# Side-chain swaps in a minibinder against a Salmonella DUF1090 protein

The target is the DUF1090 domain-containing protein from Salmonella enterica.

Target sequence: MKHHQRLYLFTTALLTLSGLAHAASPTGCAAKRLEVENQMSYAREHNNTHQIAGLQKALREIDEHCTDPQLLKQRQLKVEEKTRKVAERQTELDQARETGNPKKMAQKQKKLDHAREELQDARNALGQ

Starting binder sequence: SRFQYLMFYYYLYRYELISEDTLQRALAEVGEEDPPTARRAARAIRRLSTDDYTEEDKAALRAA

Here is the predicted structure of the unmutated complex.
Amino acid sequence: MKHHQRLYLFTTALLTLSGLAHAASPTGCAAKRLEVENQMSYAREHNNTHQIAGLQKALREIDEHCTDPQLLKQRQLKVEEKTRKVAERQTELDQARETGNPKKMAQKQKKLDHAREELQDARNALGQ
Amino acid sequence: SRFQYLMFYYYLYRYELISEDTLQRALAEVGEEDPPTARRAARAIRRLSTDDYTEEDKAALRAA
């Protein structure tokens, strides 16, 4: 996005008493609800009845139990969990390197890479 | 299929769209109607959660 477009949106914020420029992307529980609604639309267009059923339960759970403070705490705990998992996978790779077994090293490297992806996803979720 | 149904619930749980309790309830519900399918799904979910999964487990999750 060009800088002048961001500055234009910022400078028109006072003019958004008409309600257009204050439309921020949702975060937290509202973002989760929007994501479920988007997936529901897709599942319905494709007549995917098992996905529709699961997404209806997800929507109900969000409406009944999600609060932004609780969601933030849960996401922080998940970051901590995934951080510990990366450390564990790193230790396992280091141990495999001491054996010199190339198949075991490759296996542990793949598990470490996957754990790092999960940690990055958990960190990204904090800003959503 | 009941197996694909359960794997989709795990996908929803993995992405924080349902609670673990809701996933466990779905497993229990299928376990009353089709115990072999529920056991198969529970084992696949356990392997996926502990990084002890096979390529078949990953394919099942992608197909859900």

All structures and binding effects described here are computed predictions, not measurements.

## D51G

Introduced into this binder, D51G is predicted to be a large improvement for binding. The binder's D51 sits in a loop and forms salt bridges with target K85 and R89, but it also lies near the like charge of target E118. Glycine gives up those bridges and only grazes target K110 and H114.

Elsewhere, binder L48 gains a backbone hydrogen bond to target H114, while binder I18 and T22 settle against target E61 and K57, respectively. Relief of repulsion and a more flexible loop may together outweigh the lost bridges. This variant becomes the running best.

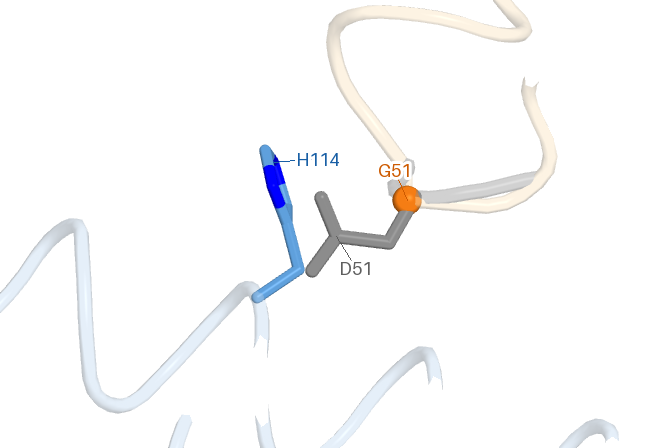
D51G near target H114, with the old binder laid onto the new pose, the old side chain in gray, the new residue in orange and the target residue in blue. The close-ups each come from a single predicted structure, whose polar contacts are dashed; the text follows the consensus of the predictions, so the two can differ.

## Y11F

In the event of Y11F, predicted affinity for the target decreases sharply. Y11, in the binder's first helix, rests against target Q39 and hydrogen-bonds to it. Phenylalanine keeps the ring but lacks the hydroxyl, and it lies against target H3 instead. The hydroxyl plausibly helps hold the ring beside the polar glutamine. The running best keeps Y11.

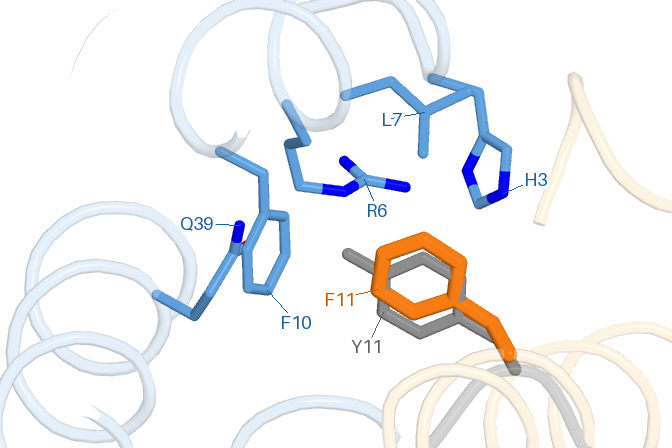
Y11F with target H3, R6, L7, F10 and Q39.

## E16Q

Should E16Q be made, recognition of the target is expected to deteriorate greatly. The binder's loop residue E16 forms salt bridges with target R75 and K78, plus a backbone hydrogen bond to target K32. Glutamine preserves only the backbone bond. A likely reading is that it leaves a polar group of similar shape at the interface, still costly to take out of water but with no charge attraction in return. The swap is dropped.

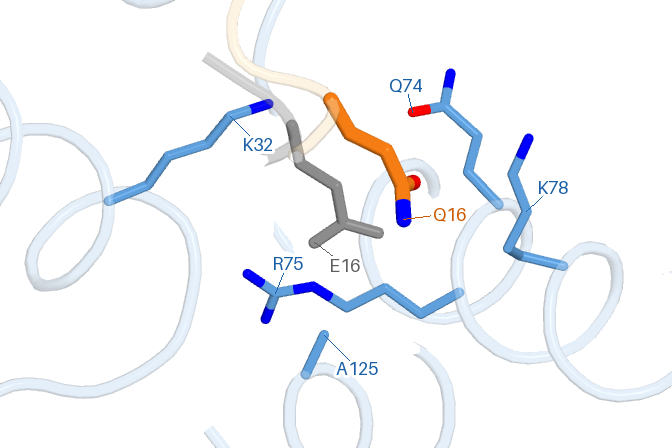
E16Q with target K32, Q74, R75, K78 and A125.

## T50D

The binder with T50D is a stronger predicted hit than the running best. T50, in the binder's third helix, makes only glancing contact with target R89, K111 and H114. Aspartate forms a salt bridge with target R89, which had lost its partner at binder position 51. A negative charge seems to suit this basic patch when presented from position 50. T50D joins D51G in the running best.

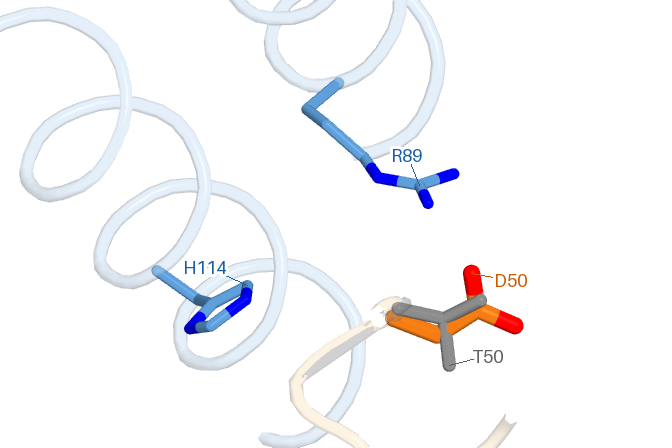
T50D with target R89 and H114.

## L48V

Against the running best, L48V is predicted to give a poorer binder. At this position in the binder's third helix, both leucine and valine make a backbone hydrogen bond to target H114, so the contacts do not explain the loss. Valine branches close to the backbone and generally suits helices less well, which may contribute. L48 stays.

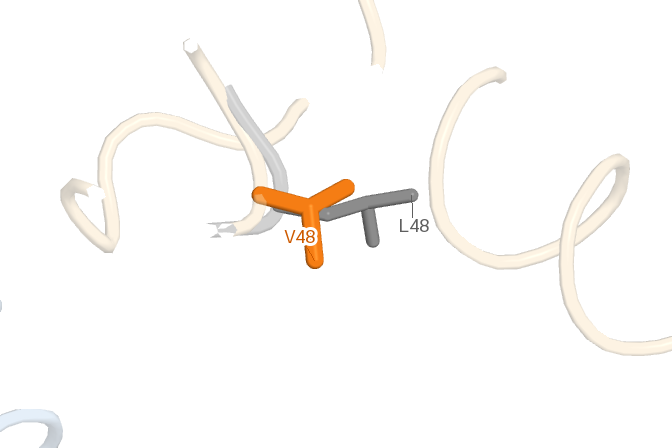
L48V, with no target residue close enough to be drawn.

## F8R

With F8R, the modelled complex seems far more loosely bound. F8, in the binder's first helix, lies across target H50, Q51, G54 and L55. Arginine still reaches H50 and Q51 but loses G54 and L55. The effect spreads: binder Y11 loses its hydrogen bond and packing with target Q39, and binder A64 loses its backbone hydrogen bond to target Q51.

A flexible, charged side chain is probably a poor substitute for a flat ring on the nonpolar surface that glycine and leucine offer. The running best retains F8.

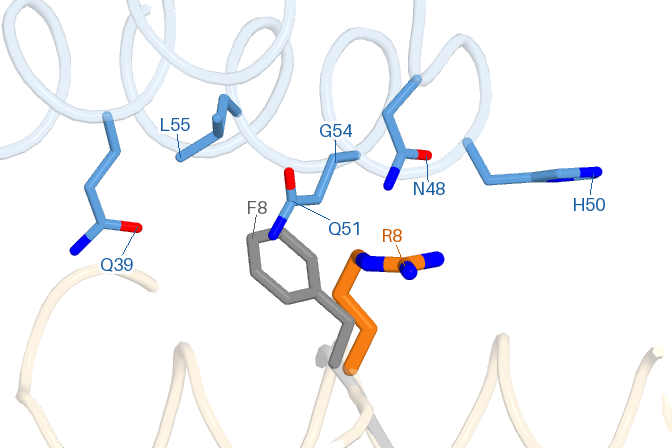
F8R with target Q39, N48, H50, Q51, G54 and L55.

## D52R

Introduced into this binder, D52R is a predicted setback for binding. The binder's loop residue D52 rests against target K111 and forms a salt bridge with it. Arginine stays in contact but cannot make the bridge, and binder F8 also loses its packing with target G54. Placing a positive charge beside a lysine is the likely cost. D52 is kept.

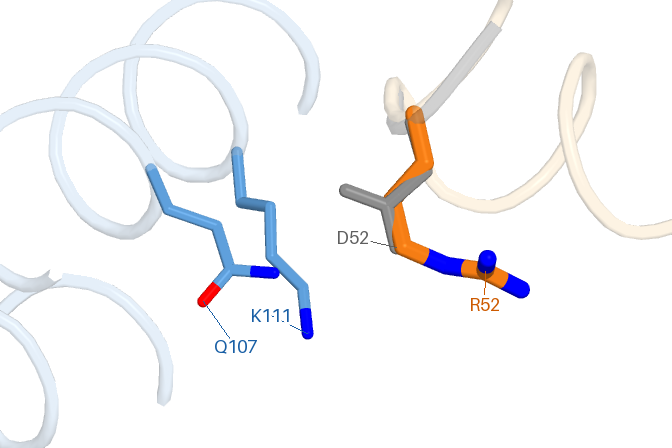
D52R with target Q107 and K111.

## Y9M

In the event of Y9M, computed affinity for the target increases substantially. Both tyrosine and methionine at this position in the binder's first helix sit against target G54, so the contact changes lie elsewhere. Binder Q4 now meets target H50, binder Y5 meets target A53, and binder R14 forms a salt bridge with target D121. In exchange, binder Y11, I18 and T22 lose packing with target Q39, E61 and K57, respectively.

Glycine leaves the target's helix surface open to close approach, and a slender, flexible methionine may fit there more easily than a bulky ring, letting the binder reseat. Y9M is carried forward with D51G and T50D.

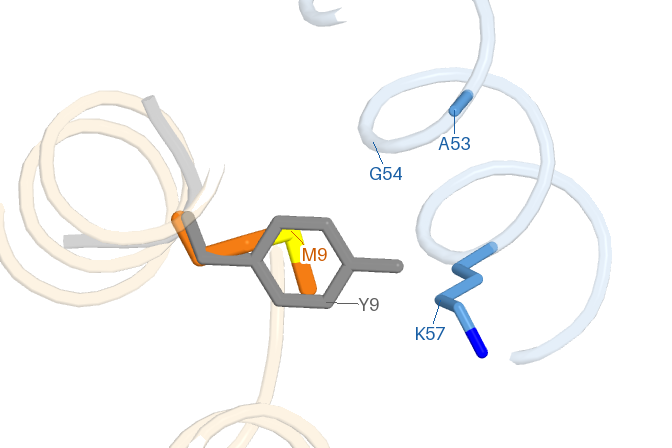
Y9M with target A53, G54 and K57.

## T22L

Should T22L be made, recognition of the target is predicted to continue about unaltered. T22, in the binder's second helix, hydrogen-bonds to target E61. Leucine replaces that bond with packing against target K57 and E61. Binder L12 also gains contact with target L55, while binder E16 loses its packing with target R75 and its salt bridge with target K78. The gains and losses appear to cancel, and the running best keeps T22.

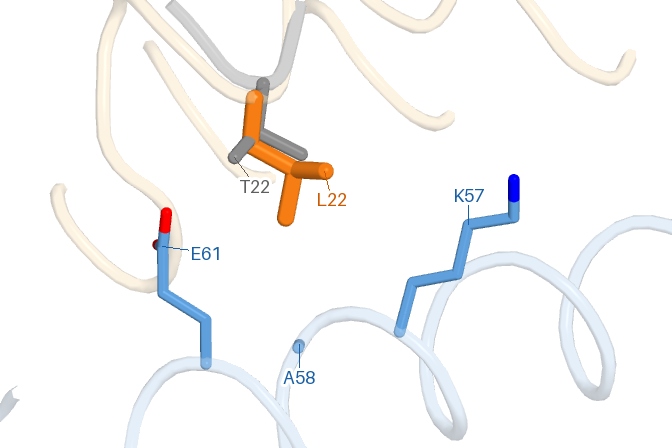
T22L with target K57, A58 and E61.

## I18V

The binder with I18V is predicted to be a comparable hit to the running best. The binder's loop residue I18 leans on target A58, and valine, one carbon smaller, does the same. Binder E16 loses packing with target R75, and binder D50 loses a salt bridge that it makes with target K111 in the running best, with little net effect. Either branched side chain seems sufficient to cover the alanine. I18 remains.

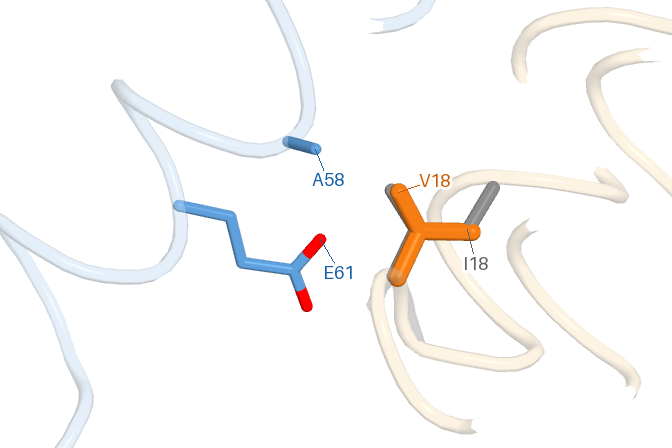
I18V with target A58 and E61.

## L17W

Against the running best, L17W is predicted to give a much poorer binder. L17, in the same binder loop, sits against target E35 and V36. Tryptophan keeps those contacts and extends to target K32, Q39 and L55, while binder L12 also meets L55. However, the salt bridges from binder E29 to target K57 and from binder D50 to target K111 disappear, as does the packing of binder E16 against target R75.

The large ring may gain its local contacts by disturbing the wider fit: touching more of the target need not help. The swap is set aside.

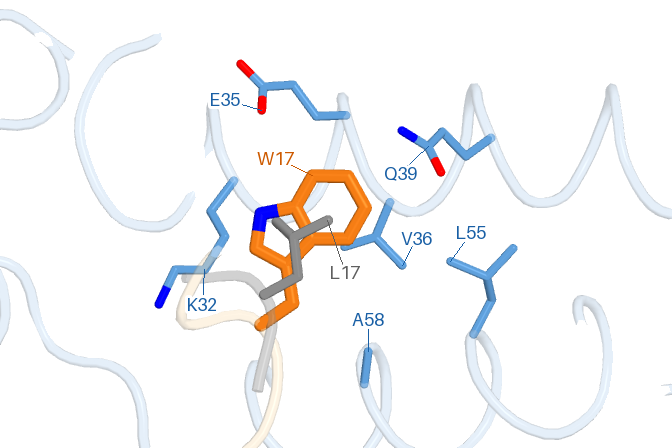
L17W with target K32, E35, V36, Q39, L55 and A58.

## Y53E

With Y53E, the modelled complex seems about as tightly bound. The binder's loop residue Y53 lies along target K110 and makes a backbone hydrogen bond to it. Glutamate loses the packing but keeps the bond, suggesting that the ring is dispensable.

Nearby, the salt bridge with target K111 passes from binder D50 to binder D52. Binder Y11 regains packing with target Q39, and binder A64 loses a backbone hydrogen bond to target H50. The running best keeps Y53.

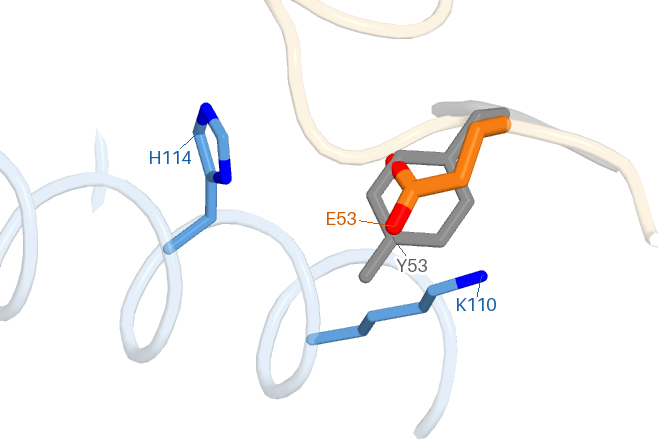
Y53E with target K110 and H114.

## Y15L

Introduced into this binder, Y15L is expected to be a roughly neutral change for binding. Y15, at the end of the binder's first helix, only brushes target H3 and D121, and leucine is similarly peripheral beside target Q39. Binder L12 gains contact with target L55, while the salt bridges from binder R14 to target D121 and from binder D50 to target K111 are lost. Neither side chain at position 15 seems to contribute much directly. Y15 stays.

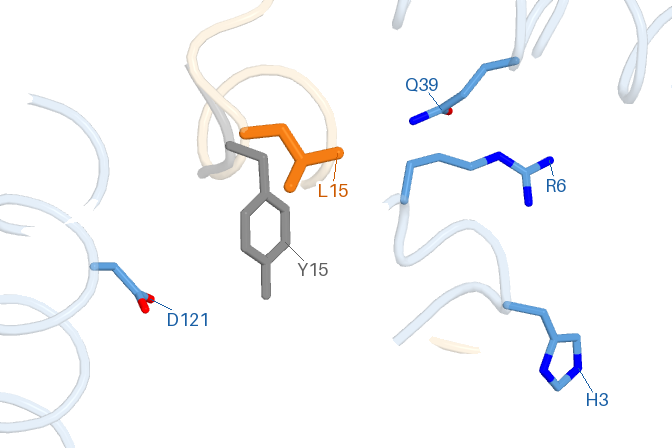
Y15L with target H3, R6, Q39 and D121.

## Q4L

In the event of Q4L, predicted affinity for the target more or less stays put. Q4, early in the binder's first helix, rests against target H50, as does leucine. Elsewhere, binder E16 loses packing with target R75. The histidine contact appears to accept a polar or a nonpolar side chain of this size. The running best is unchanged.

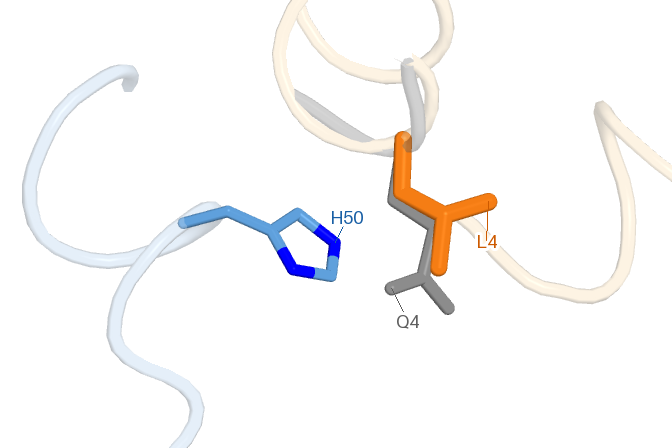
Q4L with target H50.

## E16L

Should E16L be made, recognition of the target is expected to continue much as before. Leucine in this binder loop gives up the salt bridges with target R75 and K78, the packing with R75 and the backbone hydrogen bond to target K32, and instead lies against K78. Binder Y5 and M9 gain contact with target K57, and binder R14 with target E118. Binder Y11 loses its hydrogen bond to target Q39, so that bond is not essential in every setting.

Compare the large predicted loss with E16Q. Lysine offers both a charged tip and a hydrocarbon stem. Glutamate may exploit the tip and leucine the stem, while glutamine does neither well. E16 is retained.

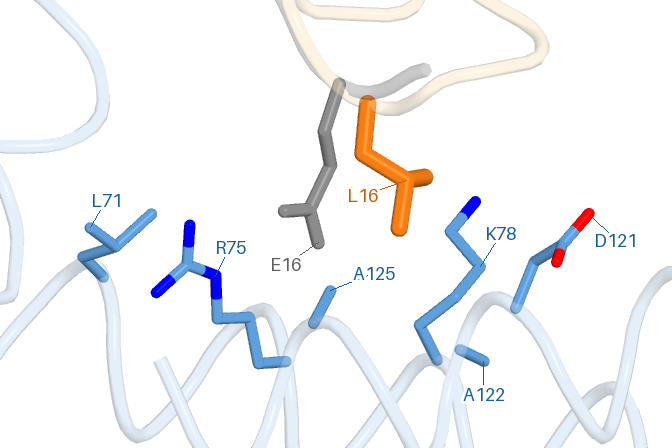
E16L with target L71, R75, K78, D121, A122 and A125.

## Y53R

The binder with Y53R is a weaker predicted hit than the running best. Arginine in this binder loop only skims target K110, losing both the packing and the backbone hydrogen bond. Binder D50 loses its salt bridges with target R89 and K111, although binder D52 picks up K111.

Y53E shows the same exchange at target K111 without a penalty, but preserves the K110 bond and the R89 bridge. The likely problem is therefore positive charge unsettling the loop beside a basic surface. The swap is not kept.

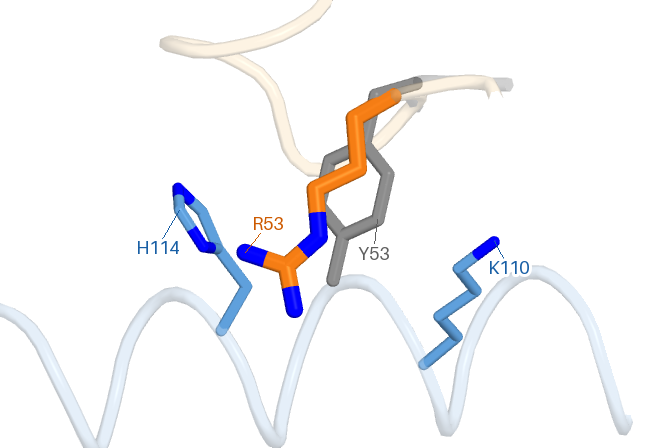
Y53R with target K110 and H114.

## The overall best design

The best design carries Y9M, T50D and D51G. It is predicted to bind far better than the start, and its interface is modelled with confidence.

Final binder sequence: SRFQYLMFMYYLYRYELISEDTLQRALAEVGEEDPPTARRAARAIRRLSDGDYTEEDKAALRAA

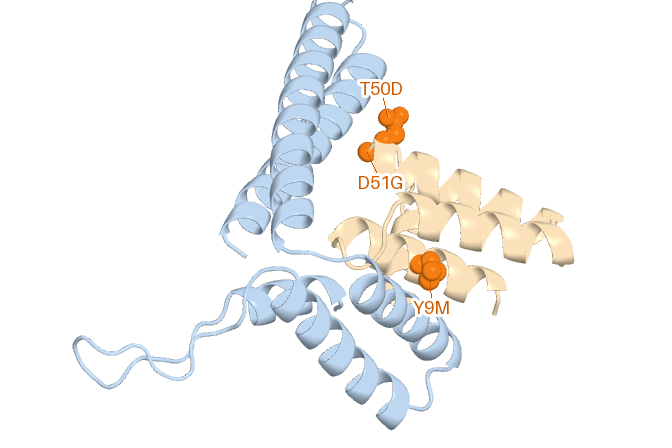
The whole final complex, with the target in pale blue, the binder in pale orange and the Y9M, T50D and D51G swaps as orange spheres.

## What this target wants from a binder

Along the target helix from H50 to A58, the predictions favor well-fitted nonpolar side chains: phenylalanine at binder position 8, methionine rather than tyrosine at 9, and isoleucine or valine at 18. Beside target Q39, they favor tyrosine, with its hydroxyl, at binder position 11. Against target E35 and V36, they prefer leucine at binder position 17 to the bulk of tryptophan.

Near target R89, K110 and K111, the predictions favor aspartate at binder positions 50 and 52, with glycine between them and leucine rather than valine at 48. Placement matters, since aspartate at binder position 51 also approaches target E118. Facing target R75 and K78, binder position 16 can take glutamate or leucine. Binder positions 4, 15 and 22 each tolerate leucine, and 53 tolerates glutamate, without a clear gain.

The predictions argue against arginine at binder positions 8, 52 and 53, phenylalanine at 11, glutamine at 16 and tryptophan at 17. Overall, they favor a snug nonpolar face on the binder's first helix, supported by well-placed acidic side chains opposite the target's basic patches.